The target is the sulfurtransferase TusD homolog from Vibrio vulnificus. The antibody Fv discussed here sits on a helix near its C-terminus and on the neighbouring strands.

Target sequence: MSTLRYTLVVNGSVYGSQSARTAYQFASALIEKGHTLVSVFFYQDGVTNGTELTVPANDEFHLTKAWQQLAKQHNVRLETCVAAALRRGVVSQSEASQHGLLQHNLADGFEQAGLGSLAEAMLTQDRVVQF

Starting Fv: VH: EVQLVQSGAEVKKPGSSVKVSCKASGYTNDLSLTSWVRQAPGQGLEWMGEILPGFDYSYYAQKFQGRVTITADESTSTAYMELSSLRSEDTAVYYCARLGNIVDPTFYWGQGTLVTVSS VL: NFMLTQPHSVSESPGKTVTISCTRSSGDSGGDFFQWYQQRPGSAPTTVIYRYDFRSSGVPDRFSGSIDSSSNSASLTISGLKTEDEADYYCQSIDRKSRVYVFGGGTKLTVL

Folding the sequences together gives this model.
């Protein structure tokens, strides 16, 4: 079996559902099996995975930090849908400047992207898996 | 296998609109990028735009911005392309091309729809 | 913004090998994405090569694709030419800057 290139689509919020955690587990497993995770595209409530302003309980898994660590270790792009993120108060420094906002909270390792990035992934990746 | 069946040929007057349909069958992939491409008589292929159903995403080549609308109906597995303000140079065969499933992730092409614009 | 240049026509005898080039114009920001389509007269295009070197289902292994990053180009190679290979061949790439897909002008292959 040849090495496959993956993009994951994550719709589930960082907390309050299991789908984002399941996506992270899938990402870890595919990398362990020798496949390449190229990017994770966070859409709808999934953009909350990308805010640095989450404080989980002491016994909870810190999913945002887990994404950041995985991305740093394996050179994975973490992309938040710009429209979904802005609507939910997840804002990069550049988007804050463009919209006249005084604050920004996009966690390091995440970047804003449009749905055109997902459309391109459909053409260039071997697998696009949605959570 | 994936099969795309397009609506039949149309003859249109300048200034009118045309809506071409593209119905897909034989696939199980929920994420399905669909492109529209045209070919004027004796000419090459020209990309018009794309749609990613389920994500409220369509994107058009600049040449067609404002005149083309690409839509999809997931329940019937049908994509549509509507081109308005038709001119004689819009005479072409219009193709849909849809990304296949995981087993064969290549574009599958419809049979084409001839649109003739004449006064 | 960028263009894909293909030879207008190529010809070769049955049993021989032909290579059709596809070159992106200088200054382009395109990636390694290249696809190849075959169009026989009066027919719709069909995909022969996707993502520069994968054959579509049902395409004979005498068709192969390659890229040359140093020359910003892709090639379609057809060995053991048969008369049924006579067709127009189009390459396609993407302009990543504008997210627009671009087709080459097409190459008419004649098998003499």
């Amino acid at each position: 079996m040849s090495t496959l290139r993956y993009t994951l689509v994550v719709n589930g919020s960082v907390y309050g559902s299991q789908s984002a955690r399941t996506a992270y587990q899938f990402a870890s497993a595919l990398i362990e099996k020798g496949h390449t995770l190229v990017s994770v595209f966070f859409y709808q409530d999934g953009v909350t995975n990308g805010t640095e302003l989450t404080v989980p309980a002491n016994d909870e898994f810190h999913l945002t930090k887990a994404w950041q660590q995985l991305a740093k270790q394996h050179n994975v792009r973490l992309e938040t849908c710009v429209a979904a993120a802005l609507r939910r108060g997840v804002v990069s420094q550049s988007e804050a400047s463009q919209h006249g906002l005084l604050q920004h909270n996009l966690a390091d390792g995440f970047e804003q992207a449009g749905l055109g990035s997902l459309a391109e992934a459909m053409l260039t990746q071997d697998r696009v898996v949605q959570f | 296998e994936v099969q795309l069946v397009q609506s039949g040929a149309e003859v249109k007057k300048p200034g009118s609109s045309v809506k071409v349909s593209c119905k897909a069958s034989g696939y199980t992939n929920d994420l399905s990028l669909t492109s529209w491409v045209r070919q004027a008589p004796g000419q090459g292929l020209e990309w018009m735009g794309e749609i990613l159903p389920g994500f409220d995403y369509s994107y058009y080549a600049q040449k067609f911005q404002g005149r083309v609308t690409i839509t999809a109906d997931e329940s019937t597995s049908t994509a549509y392309m509507e081109l308005s303000s038709l001119r004689s140079e819009d005479t072409a065969v219009y193709y849909c091309a849809r990304l296949g499933n995981i087993v064969d992730p290549t574009f599958y092409w419809g049979q084409g729809t001839l649109v003739t614009v004449s006064s | 913004n960028f263009m894909l240049t293909q030879p207008h026509s190529v010809s070769e005898s049955p049993g021989k090998t032909v290579t059709i080039s596809c070159t992106r114009s200088s200054g382009d920001s395109g990636g390694d994405f290249f696809q190849w389509y075959q169009q026989r007269p009066g027919s719709a295009p069909t995909t022969v090569i996707y993502r520069y070197d994968f054959r579509s289902s049902g395409v004979p292994d005498r068709f192969s694709g390659s890229i040359d990053s140093s020359s910003n180009s892709a090639s379609l190679t057809i060995s053991g030419l048969k008369t049924e290979d006579e067709a127009d061949y189009y390459c396609q790439s993407i302009d990543r800057k504008s997210r627009v897909y671009v087709f080459g002008g097409g190459t008419k292959l004649t098998v003499l």

All structures and outcomes here are predictions, with no binding measurements behind them. Binder residues carry H: or L: for the heavy or light chain and are numbered sequentially along each; unprefixed residues belong to the target.

The first mutant, H:L31F, enlarges a CDR-H1 leucine resting on Met122 and Val128. Swapped into the starting design, it is predicted to impair binding. The phenylalanine keeps both contacts and reaches Gln130, but L:Arg51 loses its salt bridge to Asp126. The bulkier ring may alter how the Fv sits.

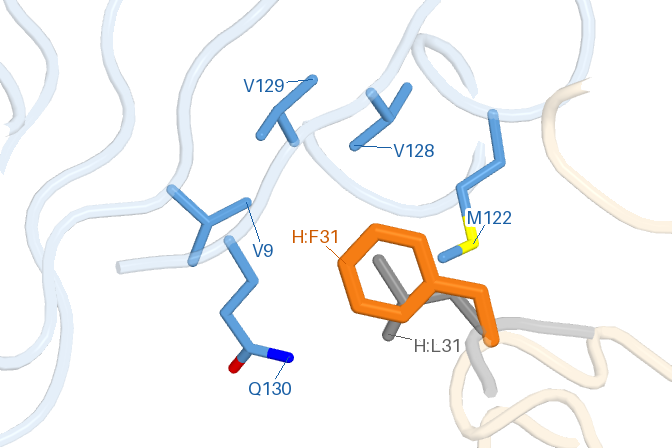
H:L31F near Met122, Val128 and Gln130, with the old side chain gray, the new one orange and target residues blue. Only one of the repeated predictions is pictured each time, with dashes for its possible hydrogen bonds; the description keeps to bonds found in a majority of the models.

H:F107L and L:Y101M replace two aromatics on Leu123, while L:R51H replaces the arginine touching Thr124 and paired with Asp126. Predicted affinity shows no real departure from the running best. Both former aromatic positions largely let go of Leu123, but the histidine hydrogen-bonds to its backbone and to Asp126, which may compensate.

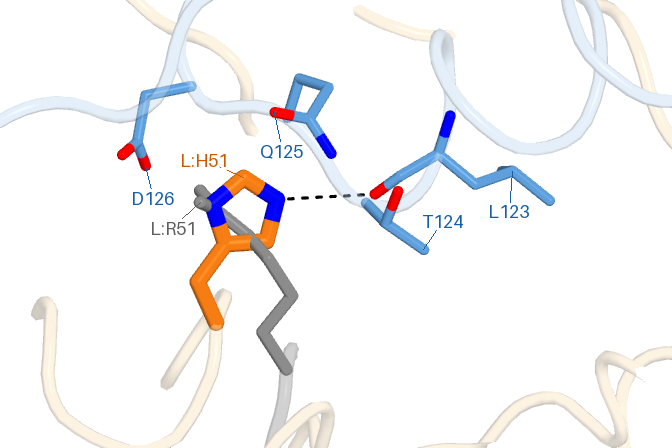
L:R51H beside Leu123, Thr124, Gln125 and Asp126.

The next mutant combines H:L99I, H:I102E and L:R99Q. The heavy-chain residues touch Met122 and Arg127 respectively, and the arginine engages Gly116 and Glu120. With these applied, binding is expected to be maintained. H:Ile99 moves to Leu123, and H:Glu102 forms a backbone hydrogen bond to Arg127, perhaps offsetting the lost salt bridge to Glu120.

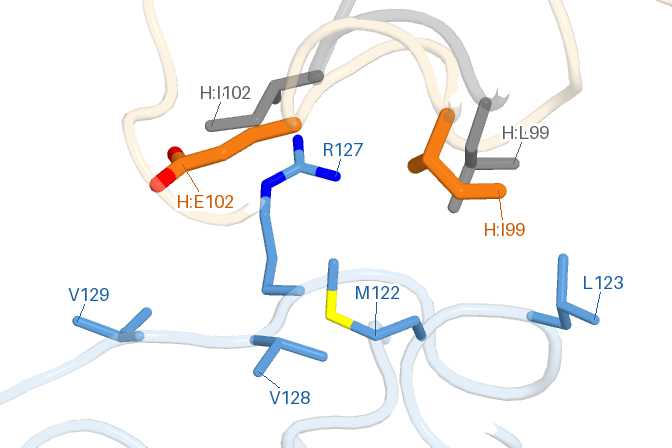
H:I102E and H:L99I near Met122, Leu123 and Arg127.

L:F33Y adds a hydroxyl to a CDR-L1 ring lying against Leu123. Computed affinity increases slightly, and this becomes the running best. The tyrosine keeps the same contact, while L:Arg99 loses its hydrogen bond to the Gly116 backbone. The contacts do not explain the gain.

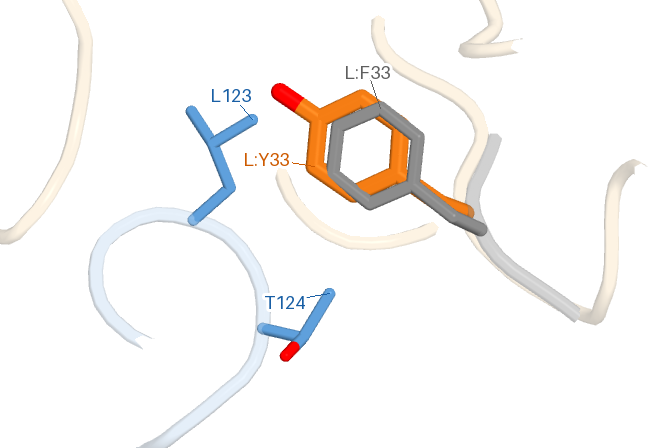
L:F33Y beside Leu123 and Thr124.

H:I102Y, L:R96Y and L:Y101W put large aromatics at positions that touch Arg127, Glu120 and Leu123 respectively. Swapped into the running best, they leave predicted binding about the same. H:Tyr102 stays on Arg127, L:Tyr96 lies against Glu120 and Thr124 without the salt bridge, and L:Trp101 only grazes Leu123. Closer contact between L:Ile94 and Leu123 may help balance the losses.

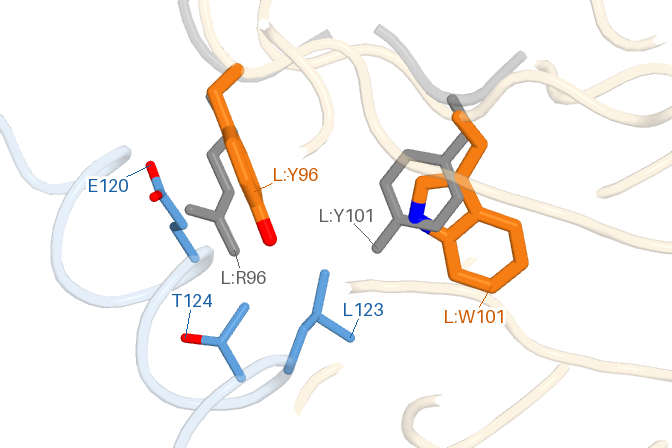
L:R96Y and L:Y101W near Glu120, Leu123 and Thr124.

H:N29S, H:Y57L and L:Y101R change an asparagine with no lasting contact, a tyrosine covering Leu115, Gly116 and Ala119, and a tyrosine on Leu123. The prediction is a steep decline from the running best. The modelled complex is too uncertain to read contacts from. Removing two rings from the helix and bringing a charge to Leu123 could both contribute.

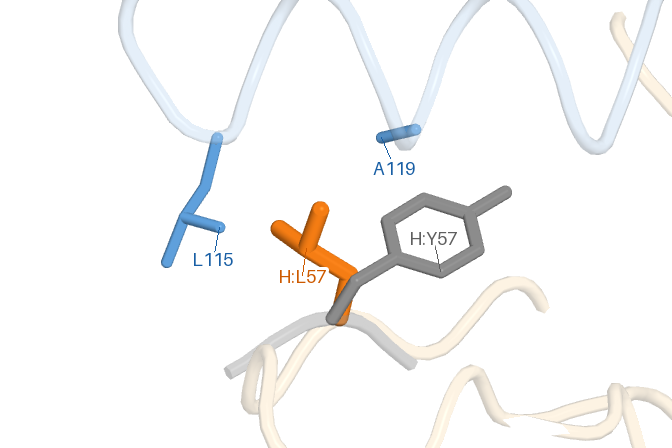
H:Y57L near Leu115 and Ala119, with the old binder overlaid on the new pose.

In H:L33Y, H:I102E and L:Y33S, the outgoing leucine touches Met122 and Leu123, the isoleucine Arg127, and the tyrosine Leu123. With these applied, binding is expected to be slightly reduced. H:Tyr33 keeps both partners, and H:Glu102 touches Val129 and makes a backbone hydrogen bond to Arg127. The small serine scarcely reaches Leu123, however, and H:Phe55 loses Val9 and its backbone hydrogen bond to Tyr43, which may tip the balance.

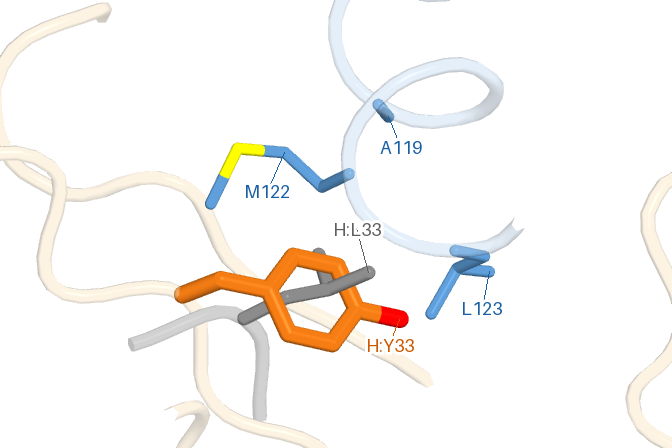
H:L33Y beside Ala119, Met122 and Leu123.

L:R99S shortens a CDR-L3 arginine that now rests on Gly116. Relative to the running best, computed affinity decreases. The serine finds no stable partner, and the salt bridge from L:Arg51 to Asp126 disappears. Reach may matter here, since the longer glutamine still brushes Gly116 in an earlier, neutral combination.

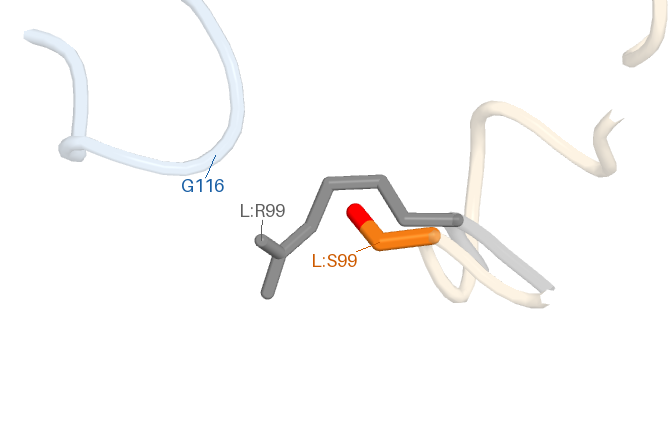
L:R99S beside Gly116.

H:I102E, at the Arg127 contact, is next joined by H:T106G and L:D32R, at positions without steady target contacts. Introduced into the running best, they are predicted to impair binding. The glutamate touches Arg127 without forming a salt bridge, and the other two positions stay unengaged. H:Leu33 loses Met122, and H:Phe55 loses Leu115 and its bond to Tyr43, suggesting an indirect loosening of the heavy chain.

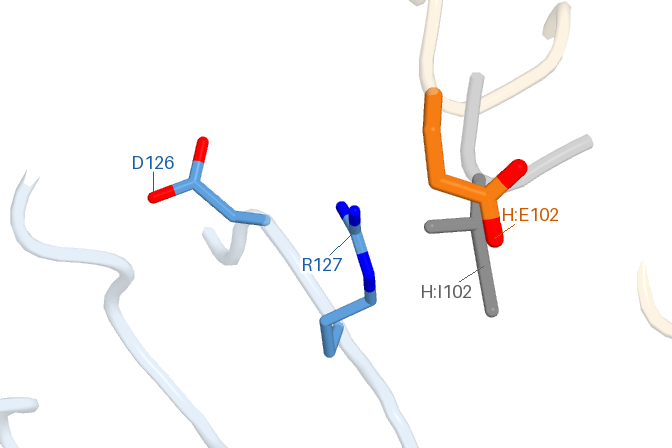
H:I102E near Asp126 and Arg127.

Another mutant combines H:I102E with L:Y52G and L:Y101R, replacing the isoleucine on Arg127, a tyrosine with no regular partner, and the tyrosine on Leu123. Predicted affinity falls far below the running best. The Fv shifts: H:Glu102 now meets Tyr6 and Lys33, while H:Leu33 and H:Leu52 lose Leu123 and Leu118 respectively. L:Arg101 touches Leu123 and bonds to the Met122 backbone. Both mutants carrying L:Y101R fare badly, which suggests that a charge suits this spot poorly, though neither isolates it.

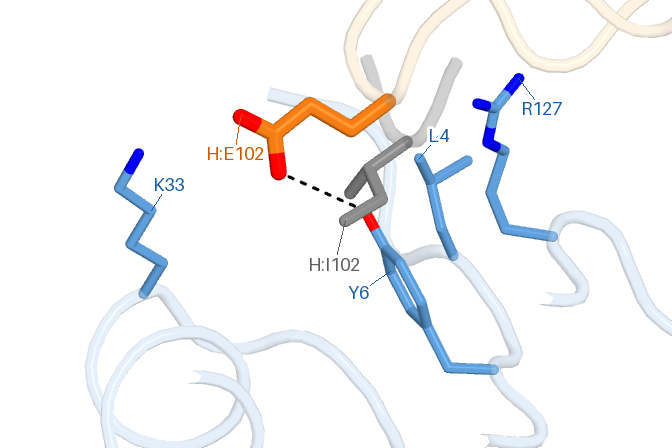
H:I102E with Tyr6, Lys33 and Arg127, the old binder overlaid on the new pose.

H:L99I and H:I102E, at the Met122 and Arg127 contacts, return alongside L:I94L, whose isoleucine only skims Leu123. With these applied, binding is expected to be greatly enhanced, and all three are carried forward. L:Leu94 settles against Leu123, while H:Ile99 just brushes Met122 and H:Glu102 has no stable partner. Nearby, H:Asn101 bonds to the Val128 backbone and H:Pro105 meets Asp126, although H:Phe55 loses Val9 and its bond to Tyr43. Better packing on Leu123 and a reseated CDR-H3 plausibly account for the gain. The same heavy-chain pair is neutral in the company of L:R99Q, but that comparison does not isolate L:I94L.

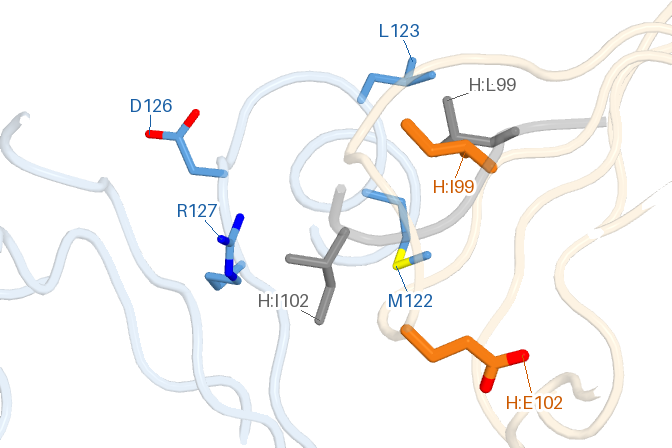
H:L99I and H:I102E near Met122, Leu123, Asp126 and Arg127.

H:D104N removes the charge from a CDR-H3 aspartate with no steady hold on the target. Computed affinity decreases from the running best. The asparagine is likewise unengaged, but H:Asn101 loses its bond to Val128 and H:Pro105 leaves Asp126. The aspartate may therefore help maintain the shape of the loop.

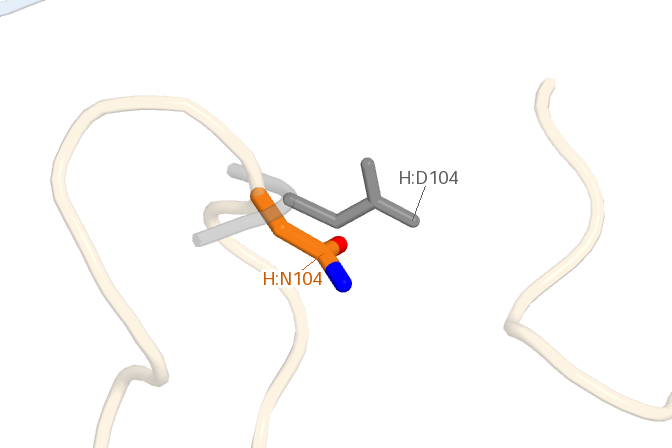
H:D104N, with no target residue close enough to draw.

L:R51W replaces the arginine that pairs with Asp126 and hydrogen-bonds to the Thr124 backbone, close to the like charge of Arg5. Swapped into the running best, it is predicted to impair binding severely. No reliable placement of the Fv emerges. Tryptophan cannot form the salt bridge and may be too bulky for this polar edge, where the smaller histidine finds hydrogen bonds.

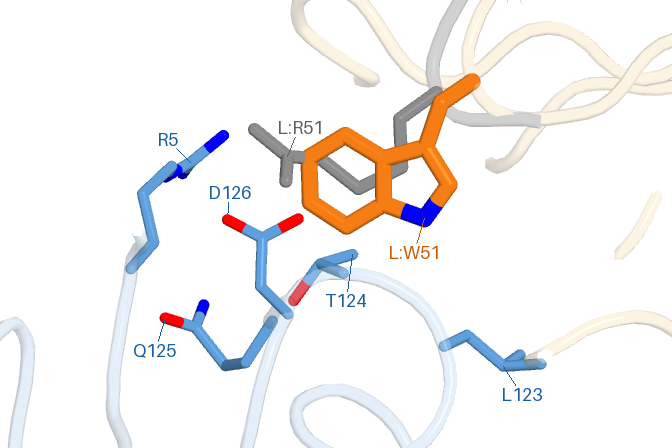
L:R51W near Arg5, Thr124 and Asp126.

H:L31V, H:F55V and H:P105R alter the leucine on Met122 and Val128, the phenylalanine on Tyr43, Leu115 and Leu118, and the proline on Asp126. The prediction is a large decline from the running best. H:Val31 no longer reaches Val128, nor H:Val55 Leu118. H:Arg105 touches Asp126 and Val128 and bonds to the Met122 backbone, but H:Asn101 loses its bond to Val128. Thinner hydrophobic packing and a disturbed loop are both plausible causes.

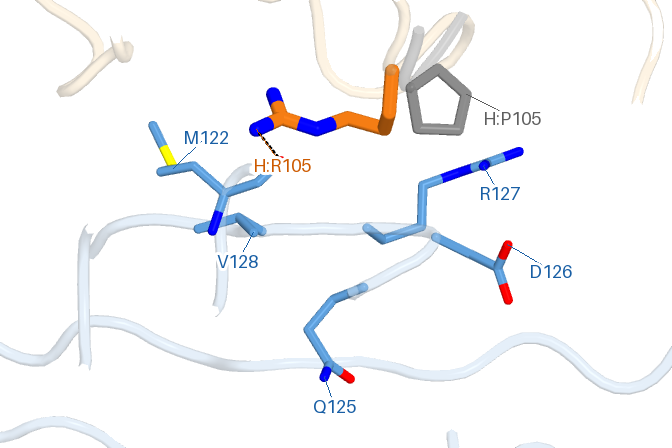
H:P105R near Met122, Asp126 and Val128.

H:L31I, H:T34V and H:N101G change that same leucine, a threonine without steady target contact, and the asparagine bonded to the Val128 backbone. With these applied, binding is expected to be enhanced, and the mutant becomes the running best. H:Ile31 keeps Met122 and Val128 and adds Leu118, H:Gly101 bonds to Val128 backbone to backbone, and H:Val34 stays unengaged. H:Phe55 also regains Val9, and the H:Asp56 backbone bonds to Tyr43. Glycine may let the loop approach the strand while isoleucine fills the hydrophobic patch, but their shares cannot be separated.

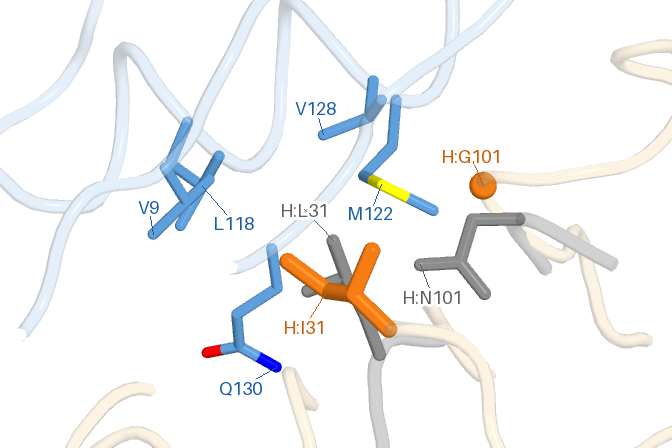
H:L31I and H:N101G near Leu118, Met122 and Val128.

This is the best design overall, predicted to bind far better than the start. It carries H:L31I, H:T34V, H:L99I, H:N101G, H:I102E, L:F33Y and L:I94L.

Final Fv: VH: EVQLVQSGAEVKKPGSSVKVSCKASGYTNDISLVSWVRQAPGQGLEWMGEILPGFDYSYYAQKFQGRVTITADESTSTAYMELSSLRSEDTAVYYCARIGGEVDPTFYWGQGTLVTVSS VL: NFMLTQPHSVSESPGKTVTISCTRSSGDSGGDYFQWYQQRPGSAPTTVIYRYDFRSSGVPDRFSGSIDSSSNSASLTISGLKTEDEADYYCQSLDRKSRVYVFGGGTKLTVL

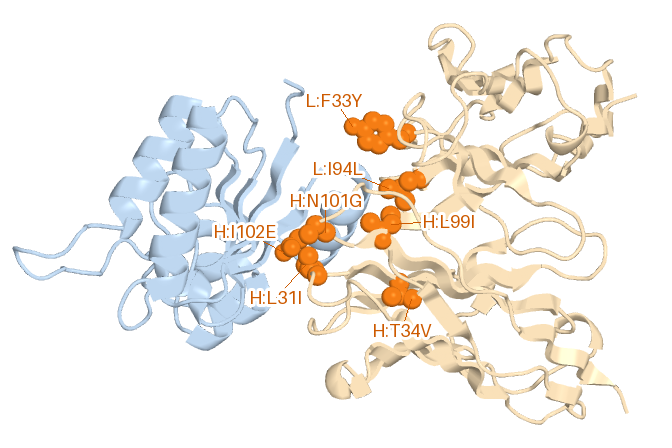
The final complex, with the target pale blue, the binder pale orange and side chains that differ from the start as orange spheres.

The predictions favor broad hydrophobic coverage of the target helix. H:Ile31, H:Leu33, H:Leu52 and H:Ile99 supply aliphatic packing around Leu118, Ala119 and Met122. The rings of H:Phe55 and H:Tyr57 cover the Leu115 end, while H:Phe107, L:Leu94 and L:Tyr101 surround Leu123, with L:Tyr33 alongside on Thr124.

At the rim, they favor complementary charges: L:Arg51 against Asp126, H:Asp104 against Arg127, and the apparently more replaceable L:Arg96 against Glu120. They also favor a CDR-H3 that hydrogen-bonds to the Val128 backbone, as it does with H:Gly101 and H:Pro105 in place.

The single mutations H:L31F, H:D104N, L:R51W and L:R99S are each predicted to weaken binding and are best avoided. Arginine at L:101 and smaller side chains at H:31, H:55 or H:57 also look unfavorable, though that evidence comes only from combined mutations.